Mutations in a minibinder against a Bacillaceae STAS domain-containing protein

The target is a STAS domain-containing protein from Bacillaceae, represented by this sequence: MCPTKFLPQPYFRISTDFAILTVSDRSLEIYEPSGNFLDLVDWESRNKAAQLLAKKDERAEGELIMKTKDSPYALVDVSVVWDKSEGHIICLQKDHRLAELESIVEKHRLRLAETNLELLEKKEQVEKSLNEIKSLSCPFIKLTKGTALVPLFGNLDQKLIQQNEERIMHKAHDGDYEDILFDFNGVGTLTDEGVDAFIMLIKELQIMGISPSIIGIKPNHAFYLNRSPAKLDVPFLNSLSKAFKAIM

The starting design is a minibinder of 94 residues: GAEGEIERVKRELRRLRAIVDRATPEELRRIAEEMVELAREAYRIKQRYGVDLEELMSLMFSLIIAILVQGHGLGVDVEPRMEEAIRFFKKVAN

Co-folded model of the target and the binder:
Amino acid sequence: MCPTKFLPQPYFRISTDFAILTVSDRSLEIYEPSGNFLDLVDWESRNKAAQLLAKKDERAEGELIMKTKDSPYALVDVSVVWDKSEGHIICLQKDHRLAELESIVEKHRLRLAETNLELLEKKEQVEKSLNEIKSLSCPFIKLTKGTALVPLFGNLDQKLIQQNEERIMHKAHDGDYEDILFDFNGVGTLTDEGVDAFIMLIKELQIMGISPSIIGIKPNHAFYLNRSPAKLDVPFLNSLSKAFKAIM
Amino acid sequence: GAEGEIERVKRELRRLRAIVDRATPEELRRIAEEMVELAREAYRIKQRYGVDLEELMSLMFSLIIAILVQGHGLGVDVEPRMEEAIRFFKKVAN
């Protein structure tokens, strides 16, 4: 016979007045010693507890707020069965494991939110860095009031122009420039698609009332352009000083 | 004479042009100051002798461009100095 002392759950044997007659060791670990079971119940649950315990001719179960050593507001499933003038109560604390799991889930939700913000910040930083790198291939430099210099670095392909044309147009407009010098000294190879894109940029600038010119044409550029069907209707200036004189 | 003065300025412009692409920020600021002084000197030569300085002007403009490009790459503001150099360049061109 397993004595009630060793039951693995909080156990109480009570009188018809709910006086505590016997407890298990588990009860002593969780609840302060008391003379009456209702003294272990929070006042908000005492009427409910009294009603639950008053059902002496049937098995009764209910949820009560009880005072434990760790918390004055523990949520506890209470089961009672009466045998003549003695009530037998098992208390099962509503689950600190469920509360623990909810805490773990909330912690992970907060970590995920924090990670998402960090990812967004890094994405914005990468985008800024890429835009800075693109602008290095076609810097927009003030020479003097109303005149800008745009050196081109790299191969004149569609990508070079596409990556920079909006910024060039924006800066040209905002600075009220009248003349723009495109410097080809840093240009490697030319492609048909690149020349076509450059021609479109030139035409857009001309529509804005800006006078584009090209300086720094190398022999390989000239040879390519002579073979190309595309035509640039802008001054090709073979001297930097002559280019500057022409725009003054 | 005029030829001696012109060749000295050309030599200095070529010297600066050779080092500008490897300049540190501090070196670039000094090169920008030297460019202004050389531009001023070119104007004095023009005033004194009234001669054609076409090659000198080509070297000056080439160096102005190189300084501006290097300044942009290094984040060094050389535009005020180069605007001053351009003002002298315009005077030489007239």

Nothing here has been measured at the bench, and all structures and outcomes are computed predictions.

What happens with isoleucine in place of the binder's His72, in helix 3? The model cannot place the starting design on the target with confidence, so the histidine has no contacts to assign. The variant underperforms in silico and is set aside. Its placement is also uncertain, which leaves the result unexplained.

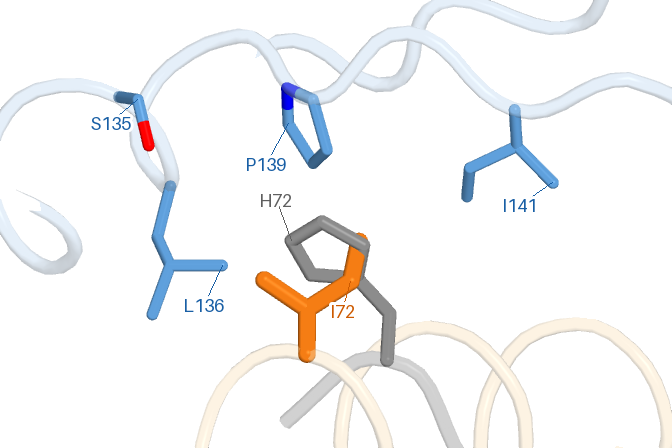
Isoleucine (orange) in place of binder His72 (gray), with target residues Ser135, Leu136, Pro139 and Ile141 in blue. Here and below, any dashes link polar atoms that lie close in one sampled model; only those that persist from model to model count as bonds in the text.

How does the starting design fare with isoleucine in place of Phe61? This aromatic residue, also in helix 3, likewise has no dependable partners. Predicted affinity is lower, and phenylalanine stays. The variant has no reliable bound structure to show why.

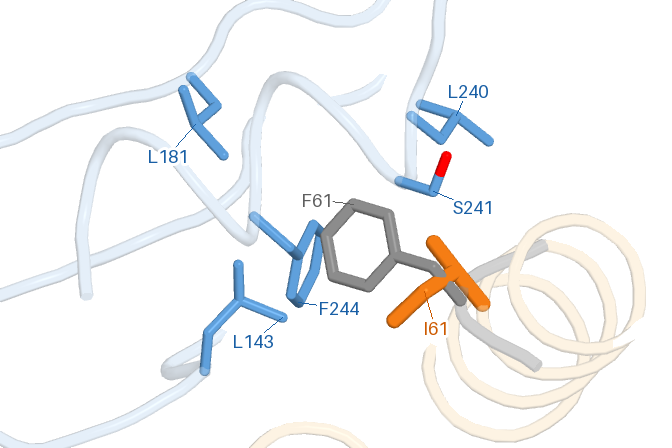
Isoleucine in place of binder Phe61, with target Leu143, Leu181, Leu240 and Phe244.

Does leucine in place of Val69 make a difference? The mutation lengthens a helix 3 side chain whose contacts are undefined in the starting design. By the model, this variant is less likely to bind, so it is dropped. Again the complex is too uncertain to suggest a reason.

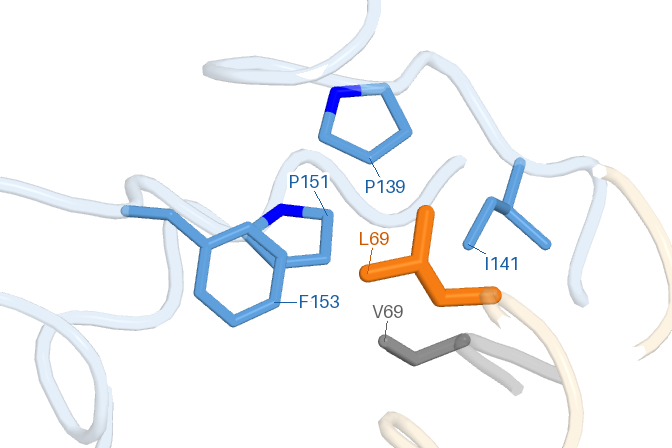
Leucine in place of binder Val69, with target Pro139, Ile141, Pro151 and Phe153.

What about serine in place of Leu68? A small polar side chain replaces a bulky hydrophobic one in helix 3, with no established contacts to lose. The variant outperforms the starting design in silico and becomes the parent sequence, on which further mutations are made. The binder now has a confident position on the target, where its Ser68 only grazes the target's Ile141 and Leu143. Since serine contributes so little contact, the likely benefit is the removal of bulk that keeps the helix from settling.

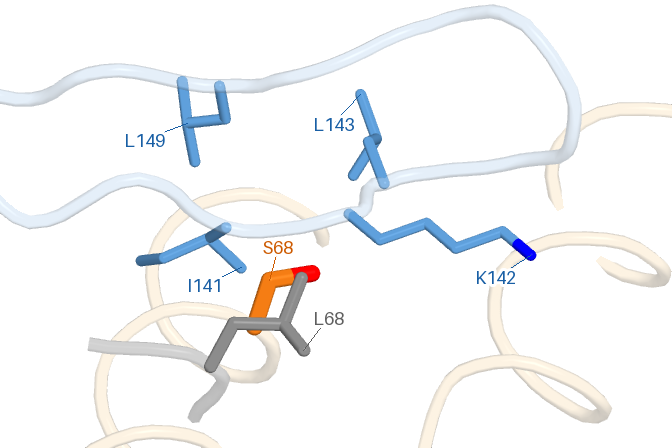
Serine in place of binder Leu68, with target Ile141, Lys142, Leu143 and Leu149.

How does this parent sequence respond to valine in place of His72? The histidine now rests against the target's Pro139 and Ile141. Predicted affinity is lower, and histidine is retained. With valine the binder's placement becomes uncertain again, suggesting that the ring helps to seat helix 3.

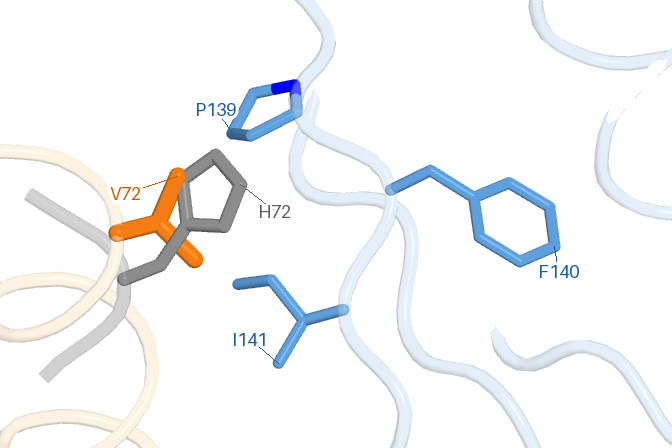
Valine in place of binder His72, with target Pro139, Phe140 and Ile141.

What does isoleucine in place of Val69 do? In the parent sequence, the valine packs against the target's Ile141. The model rates the variant more likely to bind, and the mutation is carried forward. Ile69 meets Leu149 and Pro151 in a target strand, while the binder's Ala93 gains contact with the target's Met248. The extra carbon probably reaches further into this hydrophobic patch. Leucine is equally large and did not help, so branching may matter, although that variant still carried Leu68.

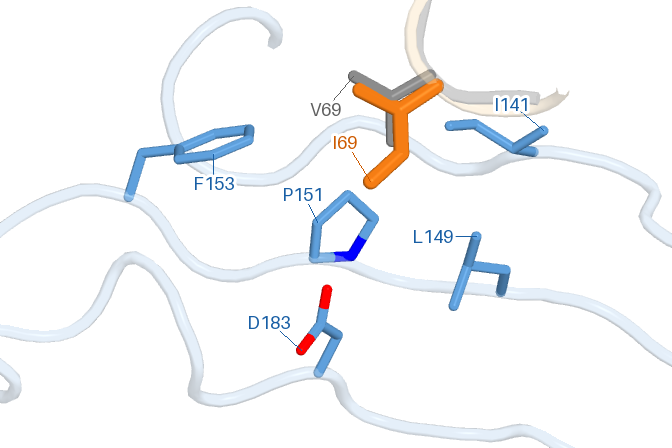
Isoleucine in place of binder Val69, with target Ile141, Leu149, Pro151 and Phe153.

In helix 4, what follows from tyrosine in place of Glu79? The glutamate lies against the target's Lys142 and forms a salt bridge with it. Predicted affinity is higher, and Tyr79 joins the parent sequence. The salt bridge is gone, but tyrosine packs along the target strand at Lys142, Leu143 and Thr144, and the binder's Ile65 gains contact with that same leucine. Broad coverage by a ring appears to be worth more here than a charge pair, which must compete with water.

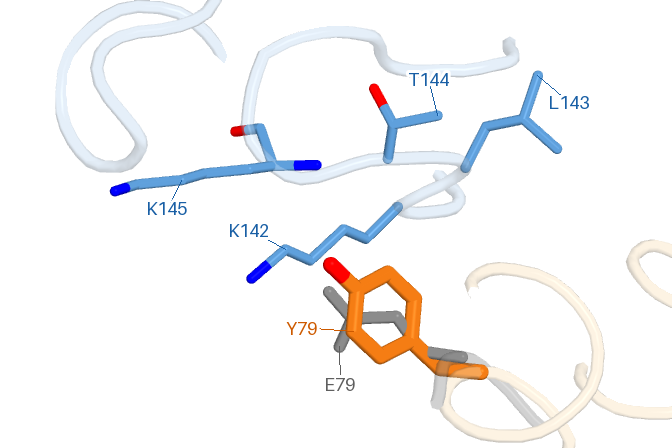
Tyrosine in place of binder Glu79, with target Lys142, Leu143, Thr144 and Lys145.

How does aspartate in place of Tyr79 compare? It returns a negative charge to the position where the ring covers the target's Lys142 through Thr144. This variant is far less likely to bind, by the model, and is discarded. Aspartate only brushes the lysine, and seems too short to reproduce either tyrosine's packing or glutamate's salt bridge.

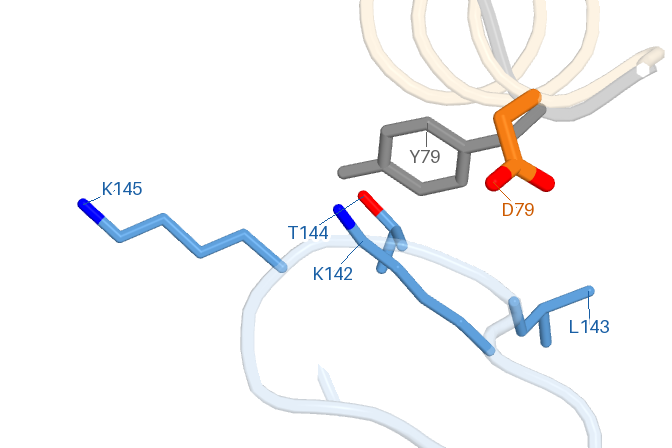
Aspartate in place of binder Tyr79, with target Lys142, Leu143, Thr144 and Lys145.

With Ile69 and Tyr79 in the binder, what is the effect of valine in place of His72? The histidine still touches the target's Pro139 and Ile141. The variant underperforms the parent sequence in silico, so His72 remains. This time the complex is well defined, and valine reaches the target's Ile141 but not Pro139. Elsewhere, binder Ile69 gains target Phe153, and binder Ile65 loses target Leu143. Histidine's reach to the proline may be what the branched aliphatic replacements lack.

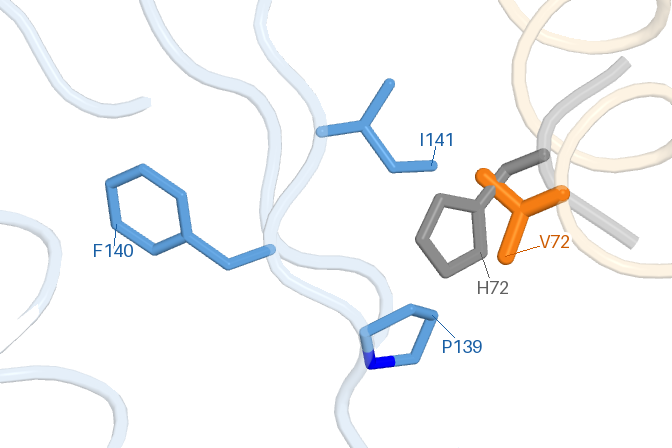
Valine in place of binder His72, shown with target Pro139, Phe140 and Ile141.

What comes of combining aspartate in place of Ser58 with leucine in place of Phe89? Ser58, in helix 3, skims the target's Ser239, Leu240 and Ser241, while Phe89, in helix 4, leans on the target's Phe244. Together the mutations give higher predicted affinity, and both enter the parent sequence. Asp58 forms hydrogen bonds with the backbone and side chain of target Ser241, and Leu89 keeps the contact with target Phe244, although binder Ile65 loses target Leu143. Ser241 lies near the start of a target helix, where free backbone NH groups tend to suit a carboxylate. That could explain the gain, but neither mutation is tested alone.

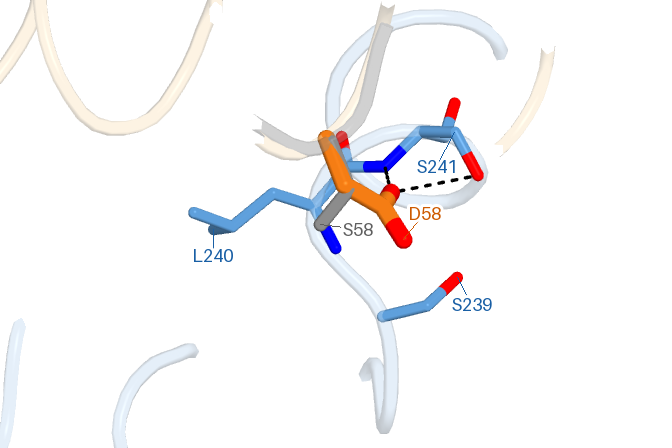
Aspartate in place of binder Ser58, with target Ser239, Leu240 and Ser241.

What if helix 3 carries both histidine in place of Glu54 and leucine in place of Phe61? The glutamate hydrogen-bonds to the target's Ser241, and the phenylalanine sits among the target's Leu143, Leu181, Leu240, Ala243 and Phe244. The model finds binding less likely, and neither mutation is kept. His54 hydrogen-bonds to target Ser239 and Ser241, but Leu61 retains only Leu240 and Phe244 of the ring's partners. Binder Asp58 and Ile65 gain target Ser239 and Leu240, respectively, while binder Met57 and Leu89 lose target Phe244, and binder Ala93 loses target Met248. Poorer hydrophobic packing plausibly outweighs the added hydrogen bonds, though the two mutations cannot be judged separately.

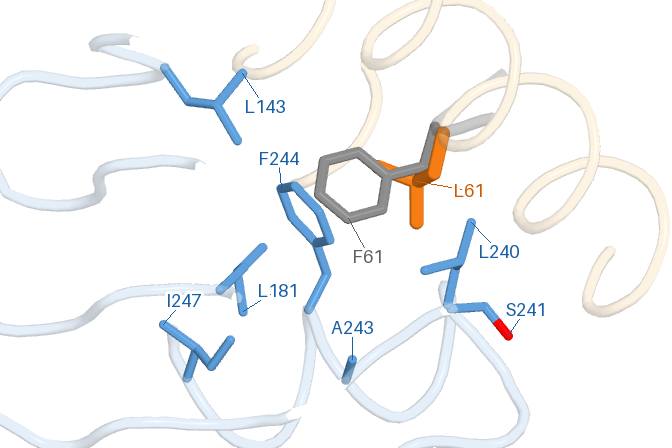
Leucine in place of binder Phe61, with target Leu143, Leu181, Leu240, Ala243 and Phe244.

How does phenylalanine in place of Ser68 fare? The serine makes only glancing contact with the target's Ile141 and Leu143. Predicted affinity is far lower, and serine stays. The ring does pack against both residues, but binder Glu54, Met57 and Phe61 lose target Ser241, Phe244 and Leu181, respectively. Binder Phe61 and Ile65 instead pick up target Ser241 and Leu240. Bulk at position 68 probably displaces the helix, which would also fit the advantage of serine over leucine.

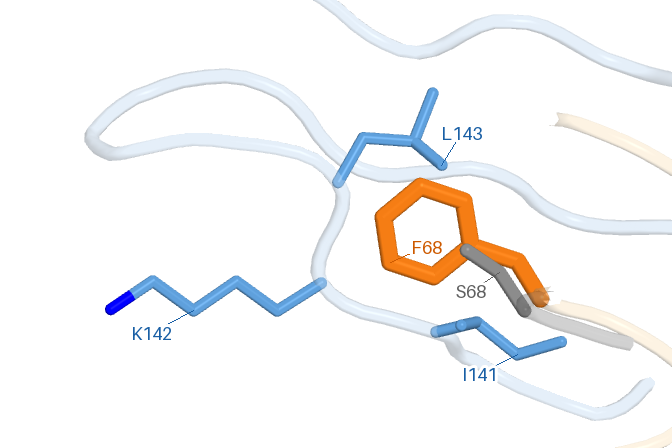
Phenylalanine in place of binder Ser68, with target Ile141, Lys142 and Leu143.

What happens with alanine in place of Tyr79? A methyl group replaces the side chain that lies along the target's Lys142, Leu143 and Thr144. The variant underperforms by a wide margin in silico and is rejected. Alanine scarcely reaches the lysine and leucine. Binder Glu83 gains target Thr144, and the helix 3 contacts shift just as they do with Phe68. Because alanine is uncharged, the missing ring is the likeliest cause shared by this result and the one for aspartate.

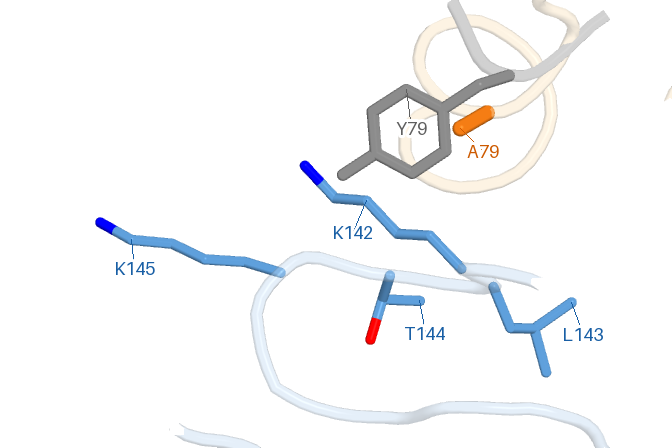
Alanine in place of binder Tyr79, with target Lys142, Leu143, Thr144 and Lys145.

What is the effect of valine in place of Ile65 together with methionine in place of Leu89? In the parent sequence, the isoleucine touches the target's Leu149 and the leucine touches its Phe244. The variant is less likely to bind, by the model, so the parent sequence stands. Both new side chains keep those partners, while binder Phe61 gains target Ile247 and binder Ile69 loses a contact with target Ile141. These changes do not clearly explain the result or single out either mutation.

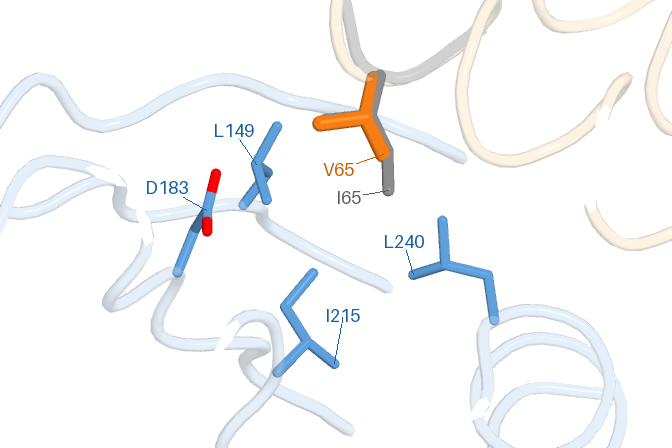
Valine in place of binder Ile65, with target Leu149, Asp183, Ile215 and Leu240.

The best design overall differs from the start by Asp58, Ser68, Ile69, Tyr79 and Leu89, and it has a confidently modelled interface and far higher predicted affinity: GAEGEIERVKRELRRLRAIVDRATPEELRRIAEEMVELAREAYRIKQRYGVDLEELMDLMFSLIIAISIQGHGLGVDVYPRMEEAIRFLKKVAN

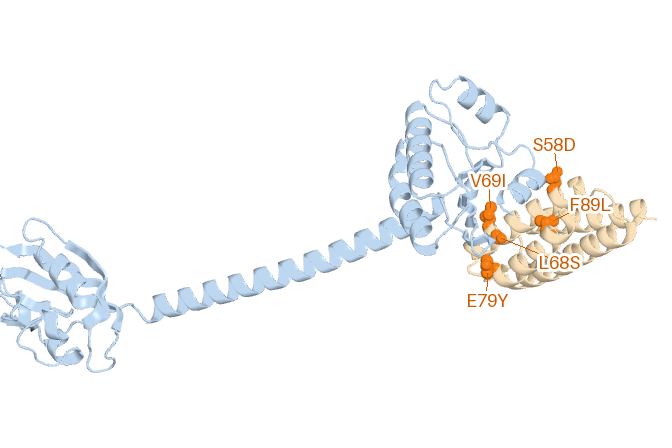
The whole final complex, with the target in pale blue, the binder in pale orange and the side chains that differ from the start as orange spheres.

Against this target, the predictions favor a largely hydrophobic face built from binder helices 3 and 4. On helix 3, they favor an aromatic ring at position 61 among the target's Leu143, Leu181, Leu240, Ala243 and Phe244, isoleucines at 65 and 69 against its Leu149, and histidine at 72 beside its Pro139 and Ile141. Position 68 does best with a small residue such as serine. Binder Glu54 and Asp58 supply hydrogen bonds to the target's Ser241, though their separate contributions are untested.

On helix 4, the model prefers tyrosine at 79, lying along the target's Lys142 through Thr144. The binder's Ile86, Leu89 and Lys90 join its Met57 around the target's Phe244, and binder Lys90 and Ala93 cover target Met248. The changes most clearly to avoid are a bulky residue at 68 and a short one at 79, and predicted affinity is also lower in every variant that trades the ring at 61 or 72 for an aliphatic side chain.